User: A lone tyrosine stands among the charged residues at this site on the addiction module RelE/StbE family toxin from the Rhizobium/Agrobacterium group. How does a minibinder fit against it?

The target sequence, possibly one domain of the protein: MKIIWTPLGSRDRDDVYDFIEAENPSAAITMDASVEKQLLHLALHPKLGRPGRVAGTRELVIHPRYMIIYDIEADHIRILRLLHTARQWPPRKS

The starting binder: DERRELQEIRFEAAYRAFYRLIRRLYLGEISEEEYRERLRAIREAYAGVDWPAFLDEIEAAPYDPDDPEFDREFRALLREALRSA

Folding the sequences together gives this model.
Amino acid sequence: MKIIWTPLGSRDRDDVYDFIEAENPSAAITMDASVEKQLLHLALHPKLGRPGRVAGTRELVIHPRYMIIYDIEADHIRILRLLHTARQWPPRKS
Amino acid sequence: DERRELQEIRFEAAYRAFYRLIRRLYLGEISEEEYRERLRAIREAYAGVDWPAFLDEIEAAPYDPDDPEFDREFRALLREALRSA
Repeated sequence: MKIIWTPLGSRDRDDVYDFIEAENPSAAITMDASVEKQLLHLALHPKLGRPGRVAGTRELVIHPRYMIIYDIEADHIRILRLLHTARQWPPRKS
Repeated sequence: DERRELQEIRFEAAYRAFYRLIRRLYLGEISEEEYRERLRAIREAYAGVDWPAFLDEIEAAPYDPDDPEFDREFRALLREALRSA
């Protein structure tokens, strides 16, 4: 199944990379490569993540500190967000 | 079908990694020594990518109309980075 990143999800990925890179460039590369490996699994198994807190979404923990929020369309998967697992989701003000 | 979808995921991930690295070098944000270290790390982290096919897709894509000068440099450095010994 195809994987499509939304603009916001793509920005989240870049922000996580930049955050890690500031302290450890090699760790940033490794983290981003692990995202790619998890997307390969997700493409083969679209329901790999659990039903999400927001209706119509699913959540997959890709790293102890990070998860993706995604949904499944008819012919593709949309990556909506890449968030730190400690971050409040959904946002407090509904 | 699945093979092409998996290749697209791998190629997009590798593209993002190289684009980010080469952009930082082009803007003077990292040294050439830092560039070489990170380049090696990317090559190792994405070792499963079919590099000849990846490069072929990049070369076949239209140049970025918003920044063709950087796009030329990006492709030149990418060709150099992926050259087989």

Reply: The binder's first helix runs from the target's N-terminus, past Leu40, to that tyrosine, Tyr17, while its second helix lies over the target's Ile29 and Ala33. All structures and binding changes here are computed from predicted interfaces, not measured.

User: The first trial combines Glu5Arg and Glu8Asp in the first helix with Ala45Asp in the second. What happens?

Reply: The combination is expected to hurt, and the binder finds no reliable placement. Its Glu5 originally hydrogen-bonds to the backbone of target Met1, while Glu8 and Ala45 only graze the target. Arginine may suit the positively charged N-terminus poorly, but this trial cannot separate the substitutions.

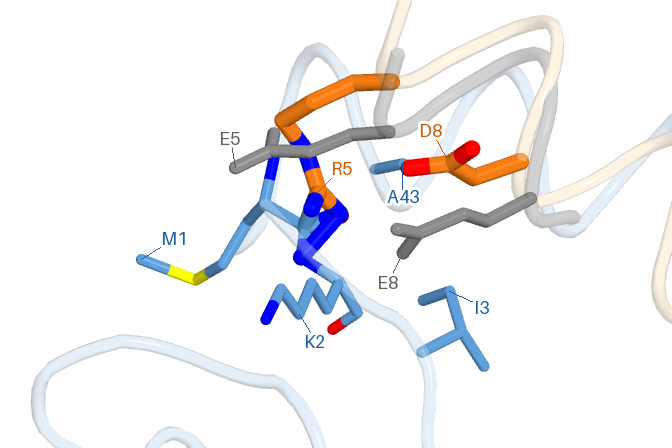
Glu5Arg and Glu8Asp near target Met1, Lys2, Ile3 and Ala43, with old side chains gray, new ones orange and target residues blue. In every panel, a dashed line is a polar contact in that particular model; only those that persist from model to model count as bonds in the text.

User: What about Leu6Ile, in the first helix?

Reply: The modelled interface deteriorates. Binder Leu6 rests against target Leu40 and Leu44, and with isoleucine the docking becomes uncertain. Isoleucine is equally hydrophobic but branches nearer the backbone, so shape probably matters here.

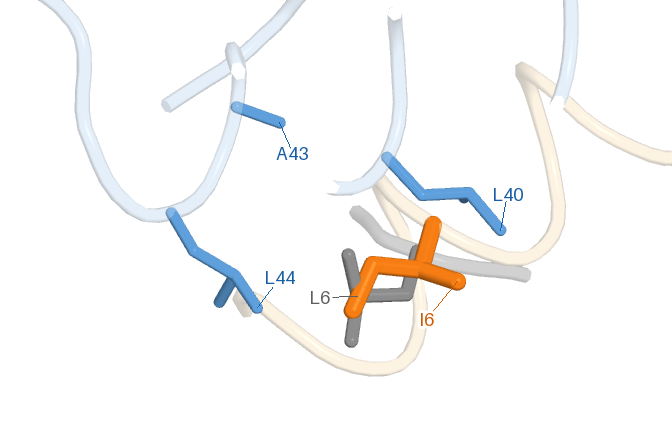
Leu6Ile beside target Leu40, Ala43 and Leu44.

User: And the reverse exchange in the second helix, Ile42Leu?

Reply: It is predicted to be harmful. Binder Ile42 leans on target Ile29, whereas the leucine variant has no dependable pose. The shifted branch may spoil that fit, though there are no new contacts to confirm it.

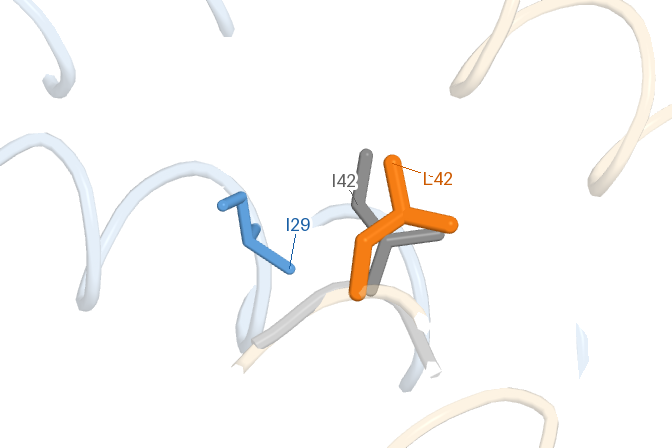
Ile42Leu near target Ile29, with the variant laid onto the earlier design's pose.

User: How does Arg20Ile, further along the first helix, fare?

Reply: It is expected to hurt. Binder Arg20 forms salt bridges with target Asp14 and Asp18 and lies against Tyr17. Isoleucine has neither the charge nor the reach for those acids, which may be why no convincing complex emerges.

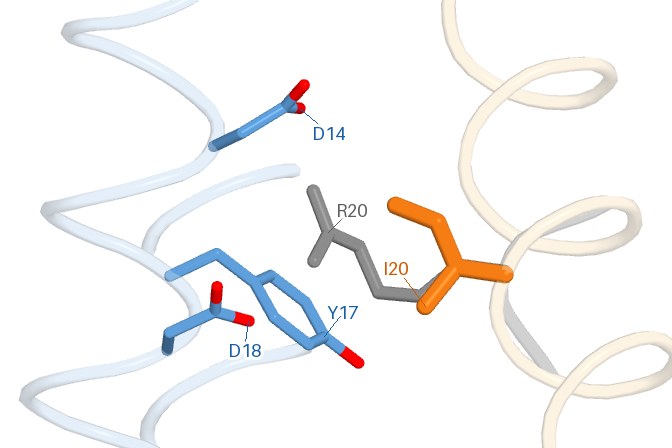
Arg20Ile near target Asp14, Tyr17 and Asp18, with the variant laid onto the earlier design's pose.

User: What does Ala45Asp do alone?

Reply: The modelled interface deteriorates, leaving the binder's position unclear. Its Ala45 brushes target Ile29, Ala33 and Lys37, and a carboxylate is probably unwelcome beside the two nonpolar residues. This substitution could account for the first trial's result, without clearing the other two.

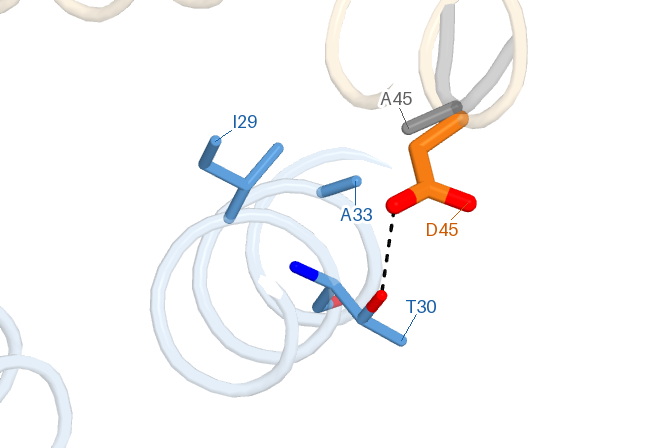
Ala45Asp beside target Ile29, Thr30 and Ala33.

User: What happens with Glu5Asp?

Reply: The modelled interface improves greatly, and this becomes the running best. Binder Asp5 keeps the glutamate's packing against target Met1 and Lys2 and its hydrogen bond to the Met1 backbone, and adds one to the Lys2 backbone. The shorter side chain seems to place the same charge where both backbone groups can reach it.

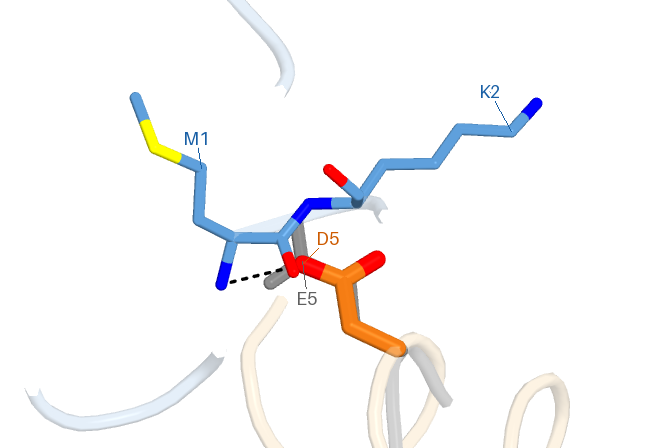
Glu5Asp beside target Met1 and Lys2.

User: With Asp5 in place, what about Arg16Phe in the first helix?

Reply: It is predicted to be very harmful. Binder Arg16 sits against target Arg13, despite their like charges, and forms a salt bridge with Asp14. Phenylalanine loses the bridge and hardly reaches Arg13, so in this setting it apparently offers little in exchange.

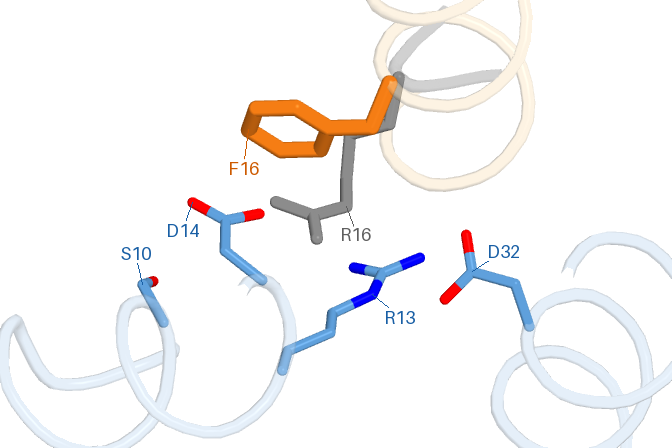
Arg16Phe near target Ser10, Arg13, Asp14 and Asp32.

User: And Asp5Asn?

Reply: That is expected to hurt. Asparagine still touches target Met1 and Lys2 but loses the hydrogen bonds to their backbone, and binder Tyr46 loses its bond to the backbone of target Ala33. Since asparagine is about the size of aspartate, position 5 appears to need the carboxylate as well as the short reach.

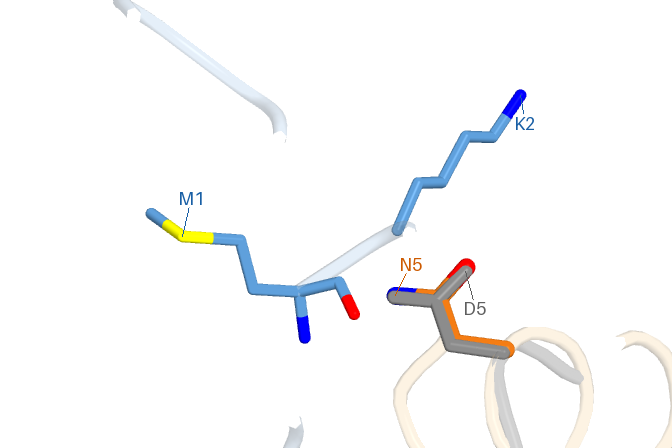
Asp5Asn beside target Met1 and Lys2.

User: How do Ile9Leu, in the first helix, and Ile42Leu fare together?

Reply: The modelled interface deteriorates sharply, with no trustworthy arrangement left. In the running best, Ile9 nestles among target Ile3, Leu39 and Leu40, and Ile42 meets Ile29. Reshaping Ile9 may disturb that hydrophobic cluster, but Ile42Leu is already unfavorable alone, so the share due to Ile9Leu is unknown.

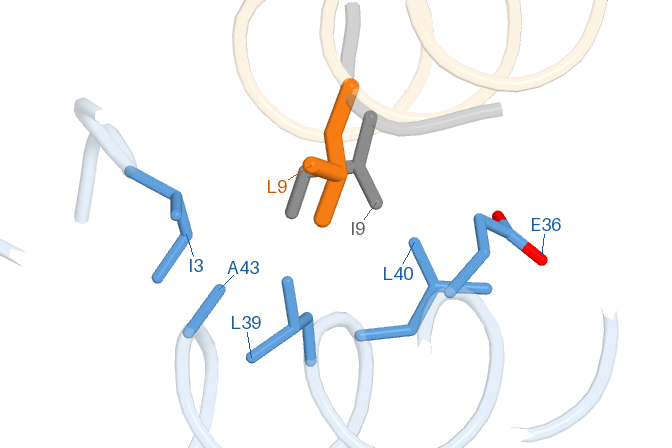
Ile9Leu near target Ile3, Glu36, Leu39, Leu40 and Ala43.

User: What about Leu27Ala in the first helix with Ala45Leu in the second?

Reply: The pair is expected to help, and both substitutions join the running best. Binder Leu45 keeps the alanine's backbone hydrogen bond to target Lys37 and adds packing against Ile29 and Ala33, although binder Ala41 and Ile42 lose touch with Ile29. Position 27 has no lasting target contact either way. Covering the nonpolar patch is a plausible explanation, but neither substitution is tested alone.

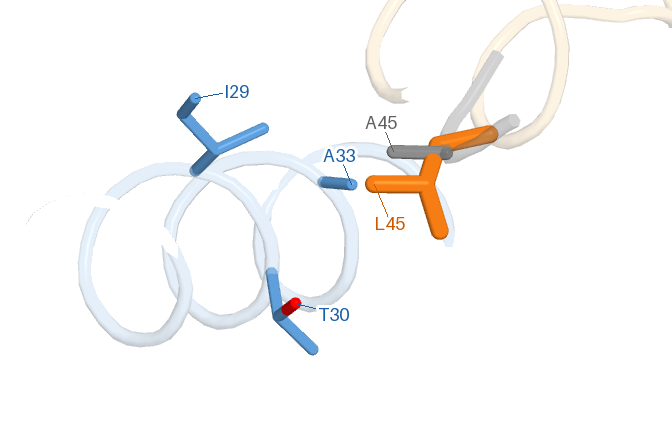
Ala45Leu beside target Ile29, Thr30 and Ala33.

User: Does Ala61Leu, in a binder loop, change anything?

Reply: It is predicted to be harmless, with about the same outcome, and is not carried forward. Neither side chain makes sustained contact with the target, so the extra bulk presumably has nothing to engage.

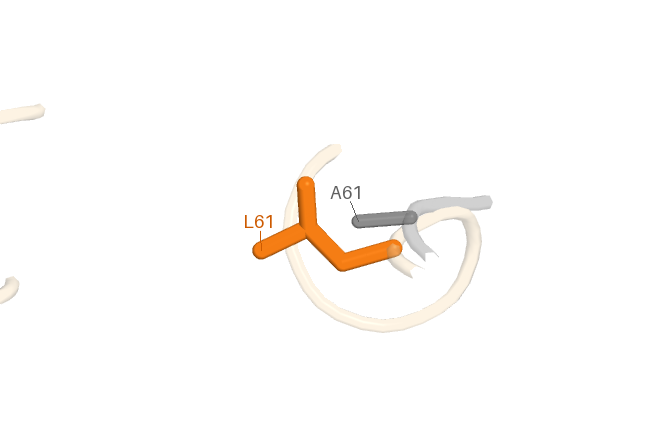
Ala61Leu, with no target residue close enough to be drawn.

User: What does Ala13Gly do in the first helix?

Reply: The modelled interface deteriorates. Binder Ala13 rests on target Glu36, while glycine only skims Glu36 and Arg13. Losing the methyl group probably leaves a gap in this design, and glycine also tends to loosen helices.

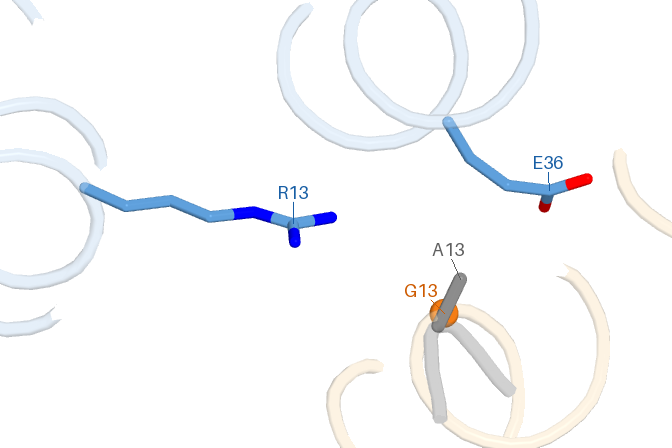
Ala13Gly near target Arg13 and Glu36.

User: And Ile9Met together with Leu45Trp?

Reply: They are expected to hurt badly, and the binder no longer settles into a credible pose. Both replace hydrophobic contacts, those of Ile9 with target Ile3, Leu39 and Leu40 and those of Leu45 with Ile29 and Ala33. Methionine may be too flexible or tryptophan too bulky, but their effects cannot be separated.

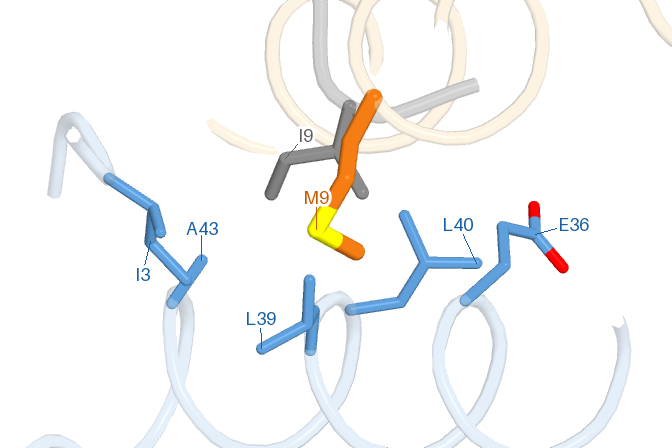
Ile9Met near target Ile3, Glu36, Leu39, Leu40 and Ala43, with the variant laid onto the earlier design's pose.

User: How about Arg38Leu, in the second helix?

Reply: It is predicted to be harmful. Leucine keeps the arginine's contacts with target Pro25 and Ile29 and adds Ser26, and binder Ile42 regains Ile29. However, the salt bridge to target Glu21 goes, as do the hydrogen bonds from binder Leu45 to Lys37 and from binder Tyr46 to Ala33. The added packing seems not to repay these polar losses.

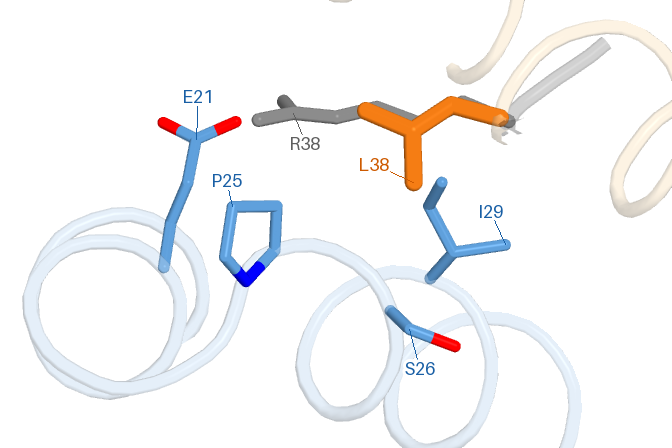
Arg38Leu near target Glu21, Pro25, Ser26 and Ile29.

User: What comes of Leu6Ala, Leu45Phe and Tyr46Trp together?

Reply: The modelled interface deteriorates severely, and the binder shifts. Its Ala6 gives up target Leu40 and Leu44, and Trp46 loses the tyrosine's hold on Ala33 and Glu36. Phe45 covers Ile29, Thr30 and Ala33 but lacks the bond to Lys37. Binder Ile9 and Ala13 pick up target Ala33, while Asp5 lets go of Met1 and Glu2 leaves Leu44. Shrinking one anchor while enlarging others may unseat the helices, though no single substitution can be blamed.

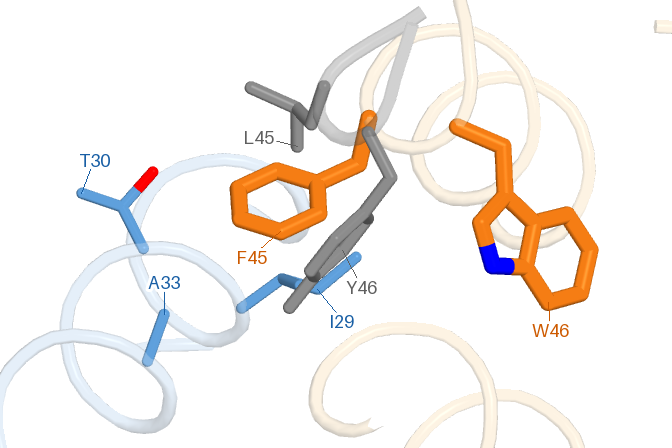
Leu45Phe and Tyr46Trp near target Ile29, Thr30 and Ala33, with the old binder laid onto the new pose.

User: And Ala13Ser, Arg20Gly and Leu45Gly?

Reply: This set is predicted to be very harmful. Binder Ser13 keeps target Glu36 and gains a hydrogen bond to Arg13, but Gly20 abandons Asp14, Tyr17 and Asp18, and Gly45 scarcely reaches Ile29 and Ala33. Elsewhere, some contacts form and others break. Removing two substantial side chains probably outweighs the gains, although the serine's own effect is unknown.

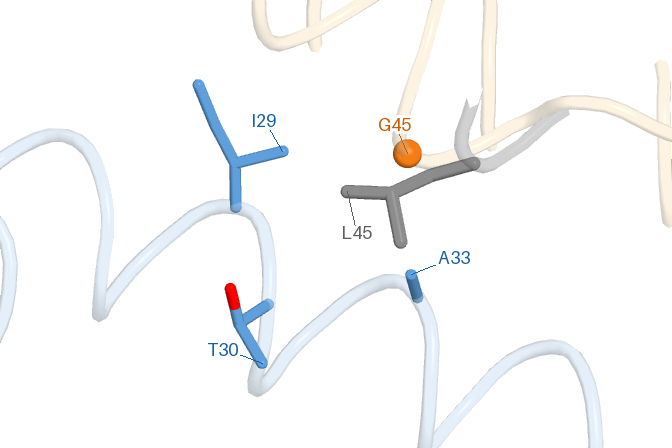
Leu45Gly near target Ile29, Thr30 and Ala33.

User: What about Ala13Gly and Arg16Phe with Ala41Leu, in the second helix?

Reply: The modelled interface improves, and all three enter the running best. Binder Leu41 reaches target Ser26 and Ile29, where alanine has no stable contact, and Ile42 returns to Ile29. Phe16 trades salt bridges with target Asp14 and Asp32 for packing against Arg13, Tyr17 and Asp32, while Gly13 only brushes Arg13 and Glu36. Binder Arg20 gains a salt bridge to target Glu21, and Tyr46 loses its bond to Ala33.

Ala13Gly and Arg16Phe are each unfavorable alone in earlier designs, so context evidently matters. Glycine may make room for the ring, or Leu41 may compensate for both, but no variant settles this.

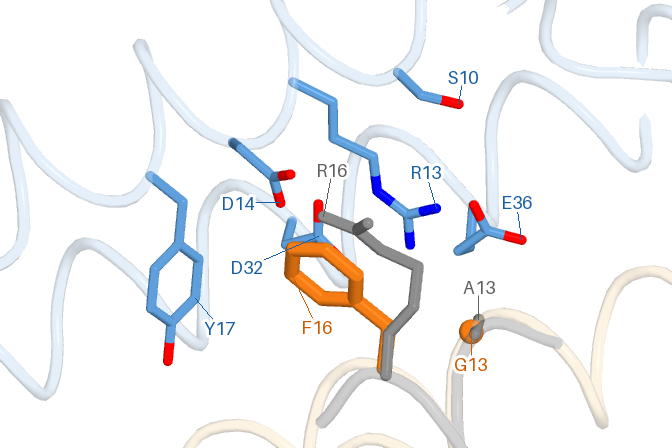
Arg16Phe and Ala13Gly near target Ser10, Arg13, Asp14, Tyr17, Asp32 and Glu36.

User: Which design is best overall?

Reply: That one, carrying Glu5Asp, Ala13Gly, Arg16Phe, Leu27Ala, Ala41Leu and Ala45Leu. It is predicted to bind far better than the start, with a confidently modelled interface.

Its sequence: DERRDLQEIRFEGAYFAFYRLIRRLYAGEISEEEYRERLRLIRELYAGVDWPAFLDEIEAAPYDPDDPEFDREFRALLREALRSA

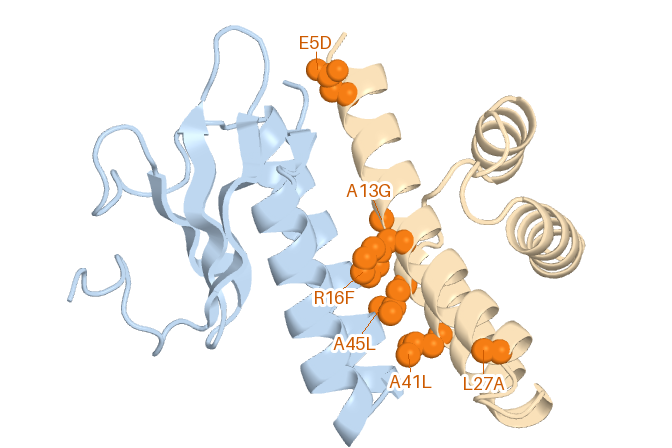
The whole final complex, with the target pale blue, the binder pale orange and side chains that differ from the start as orange spheres.

User: So what does this target want from a binder?

Reply: The predictions favor a short acid at binder position 5, bonded to the backbone of target Met1 and Lys2. Beside it, they favor Leu6 and Ile9 on the hydrophobic patch around target Leu40. The target's acidic Asp14, Asp18 and Glu21 suit long, positive side chains, chiefly binder Arg20, with Arg24 also reaching Glu21. Around target Ile29 and Ala33, the favored arrangement is binder Leu41, Ile42 and Leu45, flanked by Arg38 and Tyr46. Binder Phe16 against target Tyr17 is supported only in combination with Gly13 and Leu41.

The predictions argue against neutralizing position 5, replacing Arg20 or Arg38 with aliphatic residues, putting an acid at 45, and treating leucine and isoleucine as interchangeable at 6 or 42. Large aromatics at 45 appear only in unfavorable combinations, so a medium-sized aliphatic side chain is the better-supported choice there.